# Designing a minibinder for L-2-amino-thiazoline-4-carboxylic acid hydrolase

The target is an archaeal L-2-amino-thiazoline-4-carboxylic acid hydrolase.

Target sequence: MIKEFLINLIPARIKWKKSVSGTGEMYKEILNSLVEKYGNSAVKDLSEVMYKIGFKQGKEIQEKIKVKDNLYGCALVLLTMHRIFGIKSKIVEKSDKKVVIHISYCQWKDKEGWNPKCCLSLASYERGLVENINSNIIHRYTKTRSLGNEFCEIVLEEVKILLGKELEI

Starting binder: MTEAEKKETIKRLEAAKKIKDKKEKRNALIEILKTFGKDNLQVLKVVKLIKKDEIEDSEIYPFINGLLILD

The two are predicted to dock like this:
């Protein structure tokens, strides 16, 4: 009885921290188990799912936080999602053609068994967000802490592809 | 890609890293990128950045490694 009552008094900040941490643990355990059983095809499949989720959410989040569909707007959507998921990030370079974001802390990277494949599939979620907002912006990670770097680095750049498949490559 | 094709692509990437001439290296990297499909918009965007000299080799290598895992 008293324990049931105390559950209703848990502060929102504590509930948020536990939920985000639990989600990260569950994500890591599921991916690592599937990779052990199926190999890198599991990373591909999860990354495709994560991309699709991000692609559904990008404009919705952009409109909710009332930012433009340009480089800076996409960067602000990413920073918002990082904040929600307990990731500390900031814009370190900003120009008309390029935005660079550094991640200095990610609570998920410190989990036992976290590895670069986990980061790769989460990066697909972020790519989906950006491509939904503006298909002329490329999102890429150029450094990750899971590969031994001091910080993670995301680069957003405007790159327009005219005629898509018909461009000479 | 088959596992054999991925292993061959990894060999091509390691060979490309050793090319001294920047133009030759970039052409080799573009040819590797083409093996991931003509309709891959991320690949097309990265190739465009390479041709415009707006991307460093240190950024191209991890991009290709990611493609090898995801393809």
């Amino acid at each position: 009885m008293i324990k049931e009552f105390l559950i209703n008094l848990i502060p929102a900040r504590i509930k948020w921290k536990k939920s985000v941490s639990g989600t990260g643990e569950m994500y890591k355990e599921i991916l690592n188990s599937l990779v052990e059983k199926y190999g890198n095809s599991a990373v591909k499949d999860l990354s495709e799912v994560m991309y699709k989720i991000g692609f559904k959410q990008g404009k919705e989040i952009q409109e909710k936080i009332k930012v433009k569909d340009n480089l800076y707007g996409c960067a602000l959507v990413l920073l918002t999602m990082h904040r929600i998921f307990g990731i500390k990030s900031k814009i370190v370079e900003k120009s008309d053609k390029k935005v660079v974001i550094h991640i200095s802390y990610c609570q998920w990277k410190d989990k036992e068994g976290w590895n670069p494949k986990c980061c790769l599939s989460l990066a697909s979620y972020e790519r989906g967000l950006v491509e939904n907002i503006n298909s002329n912006i490329i999102h890429r990670y150029t450094k990750t802490r899971s590969l031994g770097n001091e910080f993670c680095e995301i680069v957003l750049e405007e790159v327009k592809i005219l005629l898509g498949k018909e461009l000479e490559i | 890609m088959t596992e054999a094709e991925k292993k061959e692509t990894i060999k091509r990437l390691e060979a490309a890293k050793k090319i001294k001439d920047k133009k030759e290296k970039r052409n080799a990297l573009i040819e590797i990128l083409k093996t991931f499909g003509k309709d891959n918009l991320q690949v097309l965007k990265v190739v465009k950045l390479i041709k415009k000299d707006e991307i460093e080799d240190s950024e191209i290598y991890p991009f290709i490694n990611g493609l090898l895992i995801l393809d």

All structures and effects here come from computer predictions, not measurements, so real binding may differ.

## Helix 3 and positions away from the interface

Round 1 is L44T + L49F, and under these edits predicted affinity goes down. In the starting binder, helix 3 rests L44 against target I161 and I169, and L49 against target E157 and V159. The variant cannot be placed reliably. Threonine is smaller and more polar than leucine, and phenylalanine is bulkier, so either could spoil the fit.

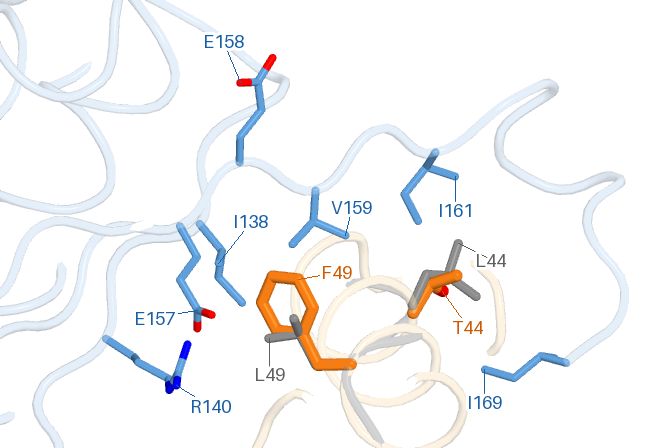
L44T + L49F overlaid on the earlier pose near target E157, V159, I161 and I169, with old side chains gray, new ones orange and target residues blue. Dashes in these pictures mark polar contacts in a single prediction; the text goes by what most predictions agree on, which may be fewer bonds.

In round 2, the D21->S change seems to do nothing to predicted binding. Neither aspartate nor serine makes lasting contact with the target from this binder loop. We keep the starting design.

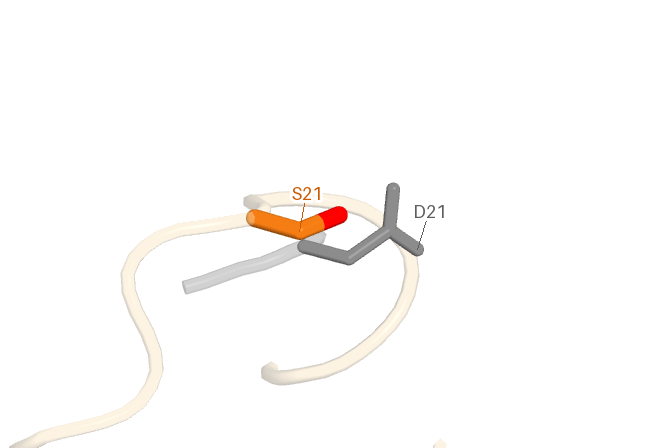
D21->S, with no target residue close enough to draw.

Round 3 introduces R12->Q, and modelled affinity holds steady. This helix 1 position stays clear of the target either way. Elsewhere, binder K48 gains a salt bridge to target E166 and binder K51 hydrogen bonds to its backbone, but with no net benefit, so the edit is dropped.

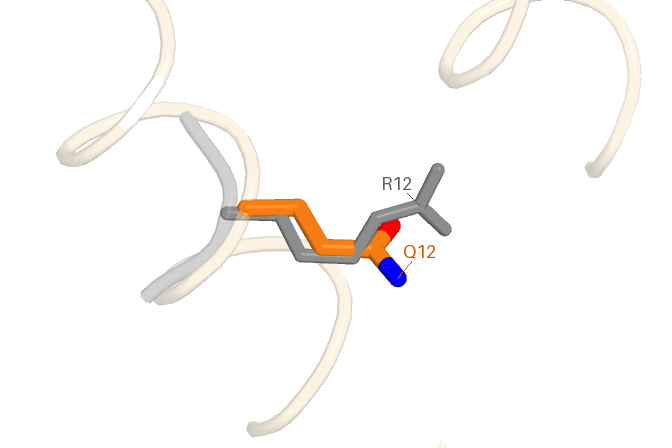
R12->Q, with no target residue in range.

## The nonpolar faces of helices 3 and 4

In round 4's L44Q + V46I + L70A variant, the computed interaction is weakened. Binder V46 only grazes target I138, but L44 covers target I161 and I169, and L70 in helix 4 covers target V43 and L120. No dependable pose emerges. Making one leucine polar and shortening the other plausibly costs hydrophobic contact at both sites.

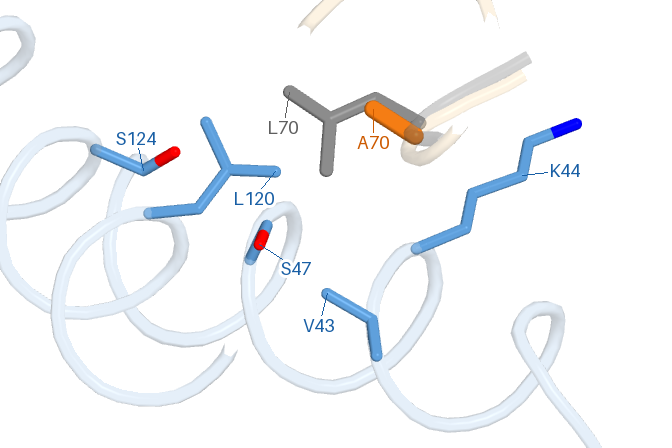
L70->A overlaid on the earlier pose near target V43 and L120.

Round 5 tries L49Y + I69D, under which expected affinity drops. Binder I69 normally nestles against target N40, V43 and L120, a mostly nonpolar spot where aspartate would be costly to bury. Tyrosine also adds bulk beside target E157 and V159. The variant's placement is uncertain, and either edit could be responsible.

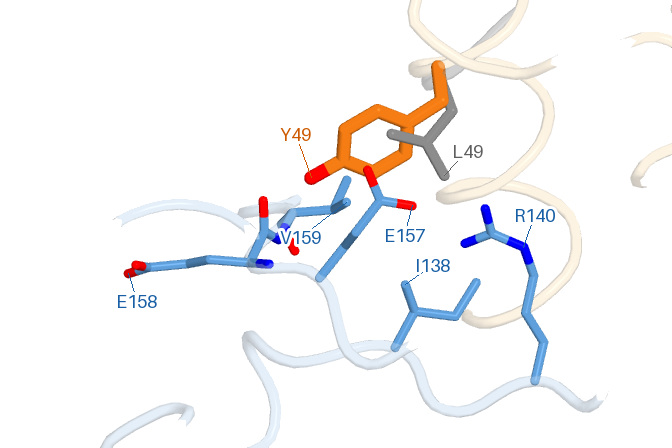
L49->Y overlaid on the earlier pose near target E157 and V159.

Round 6's K51R + G66Y + L70H combination seems to hurt predicted binding. Binder K51 only brushes target E168 and I169, as G66 does target L120. With no clear pose to inspect, I suspect the polar histidine replacing L70 against target V43 and L120, though the large tyrosine could also crowd that area.

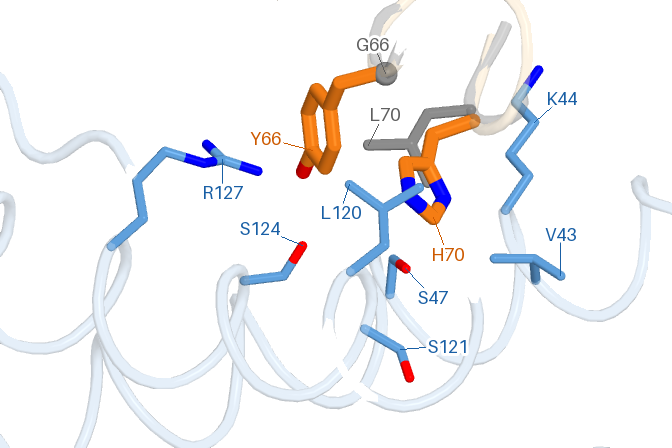
G66Y + L70H overlaid on the earlier pose near target V43, L120 and S121.

With K48Y + L49E introduced in round 7, modelled affinity falls. Binder K48 lies along target V159 and I161 and hydrogen bonds to the backbone of K160. Tyrosine may not reproduce that flexible reach, while glutamate at 49 would put a negative charge beside target E157. Both are inferences, since the variant finds no convincing position. The starting binder is still the best design so far.

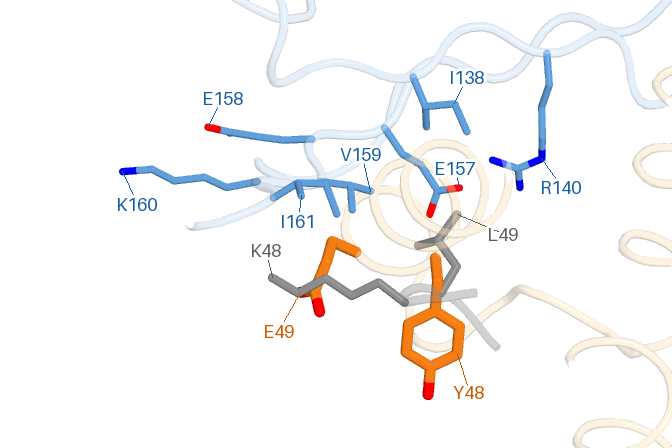
K48Y + L49E overlaid on the earlier pose near target E157, V159, K160 and I161.

## Helix 2, helix 4 and the loop after helix 3

In round 8's N27->K variant, the predicted interaction is preserved. Neither side chain engages the target from this position in helix 2, and the edit is not kept.

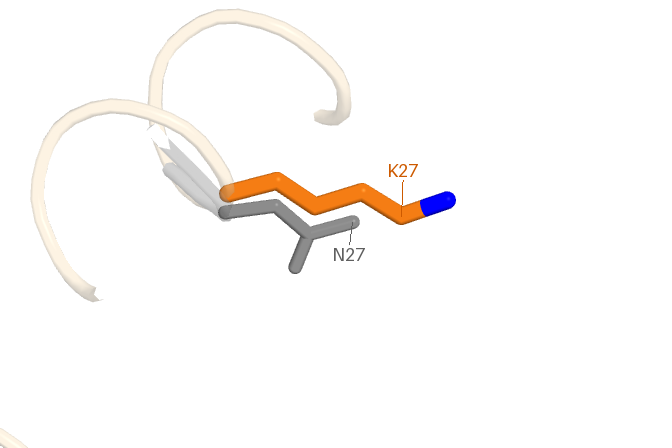
N27->K, with no target residue nearby to show.

Under P62->A in round 9, computed affinity goes down. Binder P62, in helix 4, makes only glancing contact with target T142, yet the alanine variant has no trustworthy pose. So small a contact does not explain the loss, and proline stays for now.

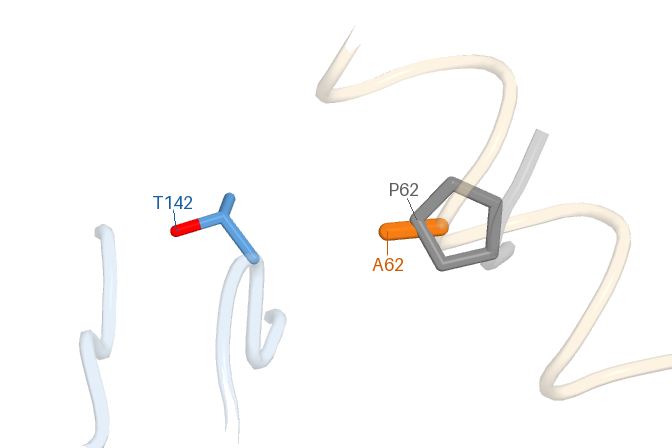
P62->A beside target T142.

Round 10's N27K + E54R pair seems to help predicted binding. Binder E54, in the loop after helix 3, sits close to the like charge of target E157. Arginine instead lies against E157, forms a salt bridge with it and hydrogen bonds to the backbone of target E158. Since N27->K was neutral alone and still contacts nothing, turning repulsion into attraction at 54 is the likely cause. Both edits go into the new best design so far.

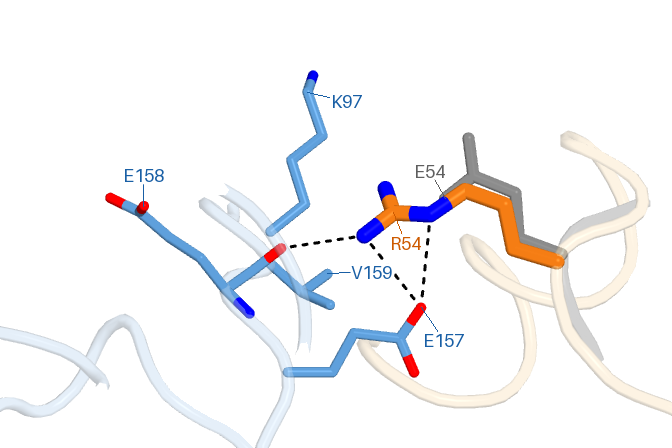
E54->R among target K97, E157, E158 and V159.

With D21->S introduced on this new background in round 11, expected affinity is essentially unchanged. The position again has no steady partner on the target, so aspartate remains.

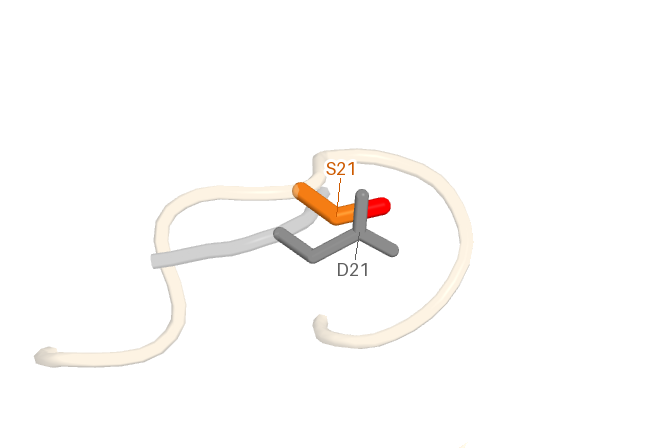
D21->S, without any target residue close enough to include.

## The binder's C-terminal end and the loop before helix 3

In round 12's R12Q + G66N + D71N variant, the modelled interaction is strengthened. Binder N66 now packs against target L120, which glycine hardly reached. Position 12 remains out of contact, position 71 gives up a faint touch on target K44, and binder K34 loses its hydrogen bond to the backbone of target I169. The new packing is a plausible source of the gain, but nothing isolates it. All three edits carry forward.

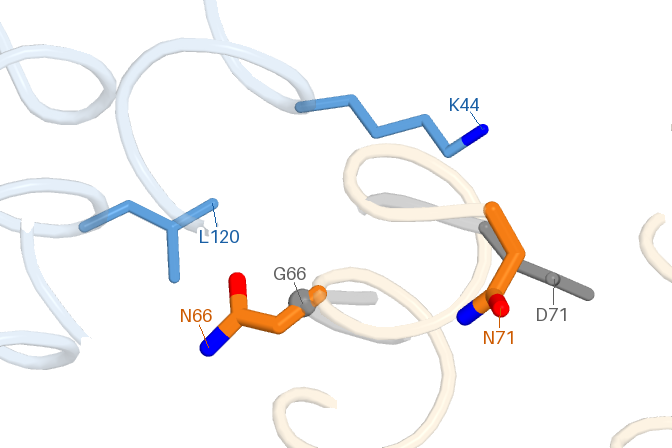
G66N + D71N near target K44 and L120.

Under K38->R in round 13, predicted affinity stays level. Lysine and arginine carry the same charge, and both just skim target L167 from this binder loop. We keep lysine.

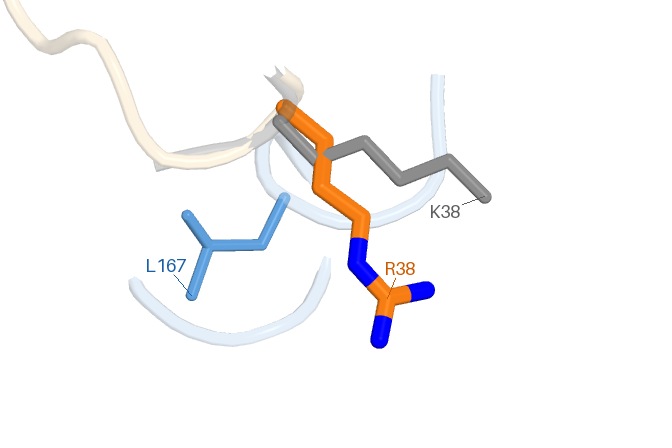
K38->R beside target L167.

## Contacts along the target's strands and neighboring helices

Round 14's V47D + E59K pair seems to hurt predicted binding badly. Binder E59, in helix 4, forms a salt bridge with target R140 and leans on T142, so lysine would face a like charge. Binder V47 has no steady target contact at this stage, though aspartate there could destabilize helix 3. The variant has no reliable pose, and the two effects cannot be separated.

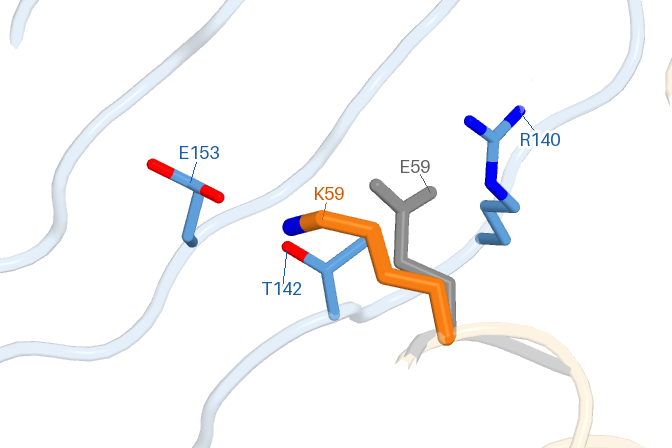
E59->K overlaid on the earlier pose near target R140, T142 and E153.

With K48R + I69V + L70P introduced in round 15, computed affinity falls sharply. Arginine keeps the charge of binder K48 but changes the shape presented to target V159, K160 and I161. Valine and proline offer less reach than I69 and L70 toward target V43 and L120, and proline may distort the end of helix 4. These remain guesses, as the resulting complex is poorly defined.

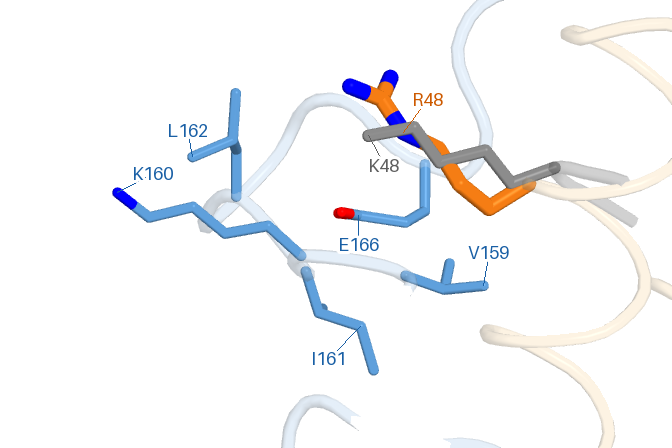
K48->R near target V159, K160, I161 and E166.

In round 16's K45R + E59D + N66L variant, the predicted interaction is greatly weakened, and no credible pose remains. Binder K45 runs across target I138, V159 and I161 to hydrogen bond with the backbone of S135, a fit that arginine's broad tip may not match. Aspartate at 59 may fall short of target R140, and leucine at 66 changes the shape and polarity next to target L120. Any of these could matter, and the round 12 design remains the best so far.

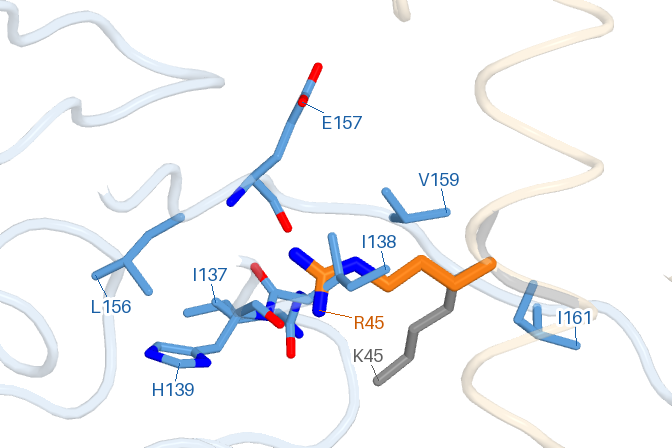
K45->R overlaid on the earlier pose near target I138, V159 and I161.

## Helix 4 and the rest of the scaffold

Round 17 returns to P62->A, and under it modelled affinity goes up substantially. Alanine packs against target T142, where proline has no steady contact in this background. The contacts of helix 4 rearrange too. Binder N66 hydrogen bonds to the backbone of target Y141, and binder I69 trades packing on target N40 for a backbone hydrogen bond to it. Both I69 and L70 leave target V43, and binder E59 comes near the like charge of target E153.

The same edit lowered predicted affinity in round 9, so its value depends on context. Perhaps removing proline lets the helix settle differently, which only pays once residues such as binder N66 or R54 can hold it there. A62 is carried forward.

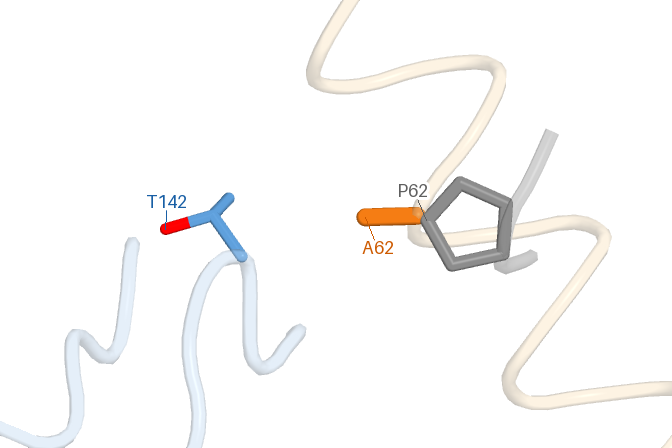
P62->A next to target T142.

Round 18's R26E + I32V + I60V combination seems to do nothing to expected binding. Binder positions 26 and 32 in helix 2 and 60 in helix 4 make no lasting target contact before or after. These edits are left out.

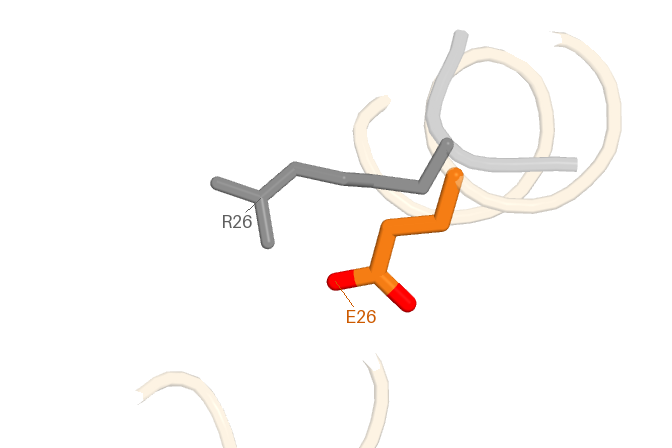
R26->E, with no target residue within drawing range.

## What this target wants from a binder

The best design overall comes from round 17 and carries R12Q + N27K + E54R + P62A + G66N + D71N. It has a confidently modelled interface and is predicted to bind far better than the starting design.

Final binder: MTEAEKKETIKQLEAAKKIKDKKEKRKALIEILKTFGKDNLQVLKVVKLIKKDRIEDSEIYAFINNLLILN

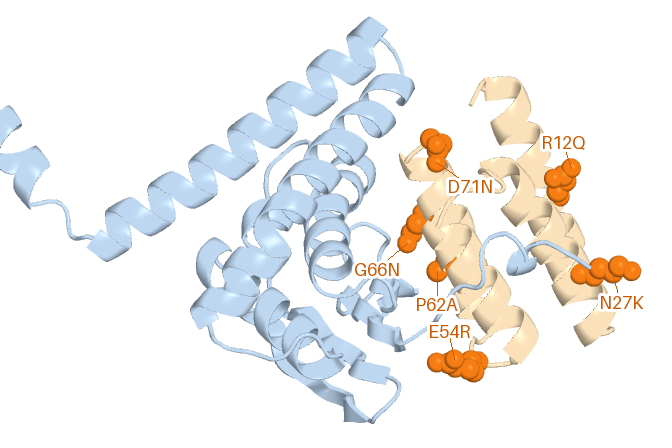
The final complex, with the target pale blue, the binder pale orange and side chains that differ from the start as orange spheres.

Along helix 3, the predictions favor leucines at binder 44 and 49, against target I161 and L167 and target E157 and V159 respectively. They also favor lysines at binder 45 and 48, whose long chains cover the nonpolar surface around target V159 while hydrogen bonding to the target's backbone. For charge pairing, they favor arginine at binder 54 facing target E157 and glutamate at binder 59 facing target R140.

Along helix 4, the favored arrangement is a small alanine at binder 62 against target T142, asparagine at 66 reaching target L120 and the Y141 backbone, and hydrophobic I69 and L70 gathered around target L120. The alanine helps only with the other retained edits in place.

The predictions argue against an acidic side chain at binder 54, and against polar, shortened or aromatic replacements for the contacting leucines and isoleucine. Even conservative swaps at binder 45, 48 and 59 look risky. Apart from position 54, these warnings come from combined edits, so they are less certain for any single position. Edits at outlying binder positions such as 12, 21, 26 and 27 make little predicted difference.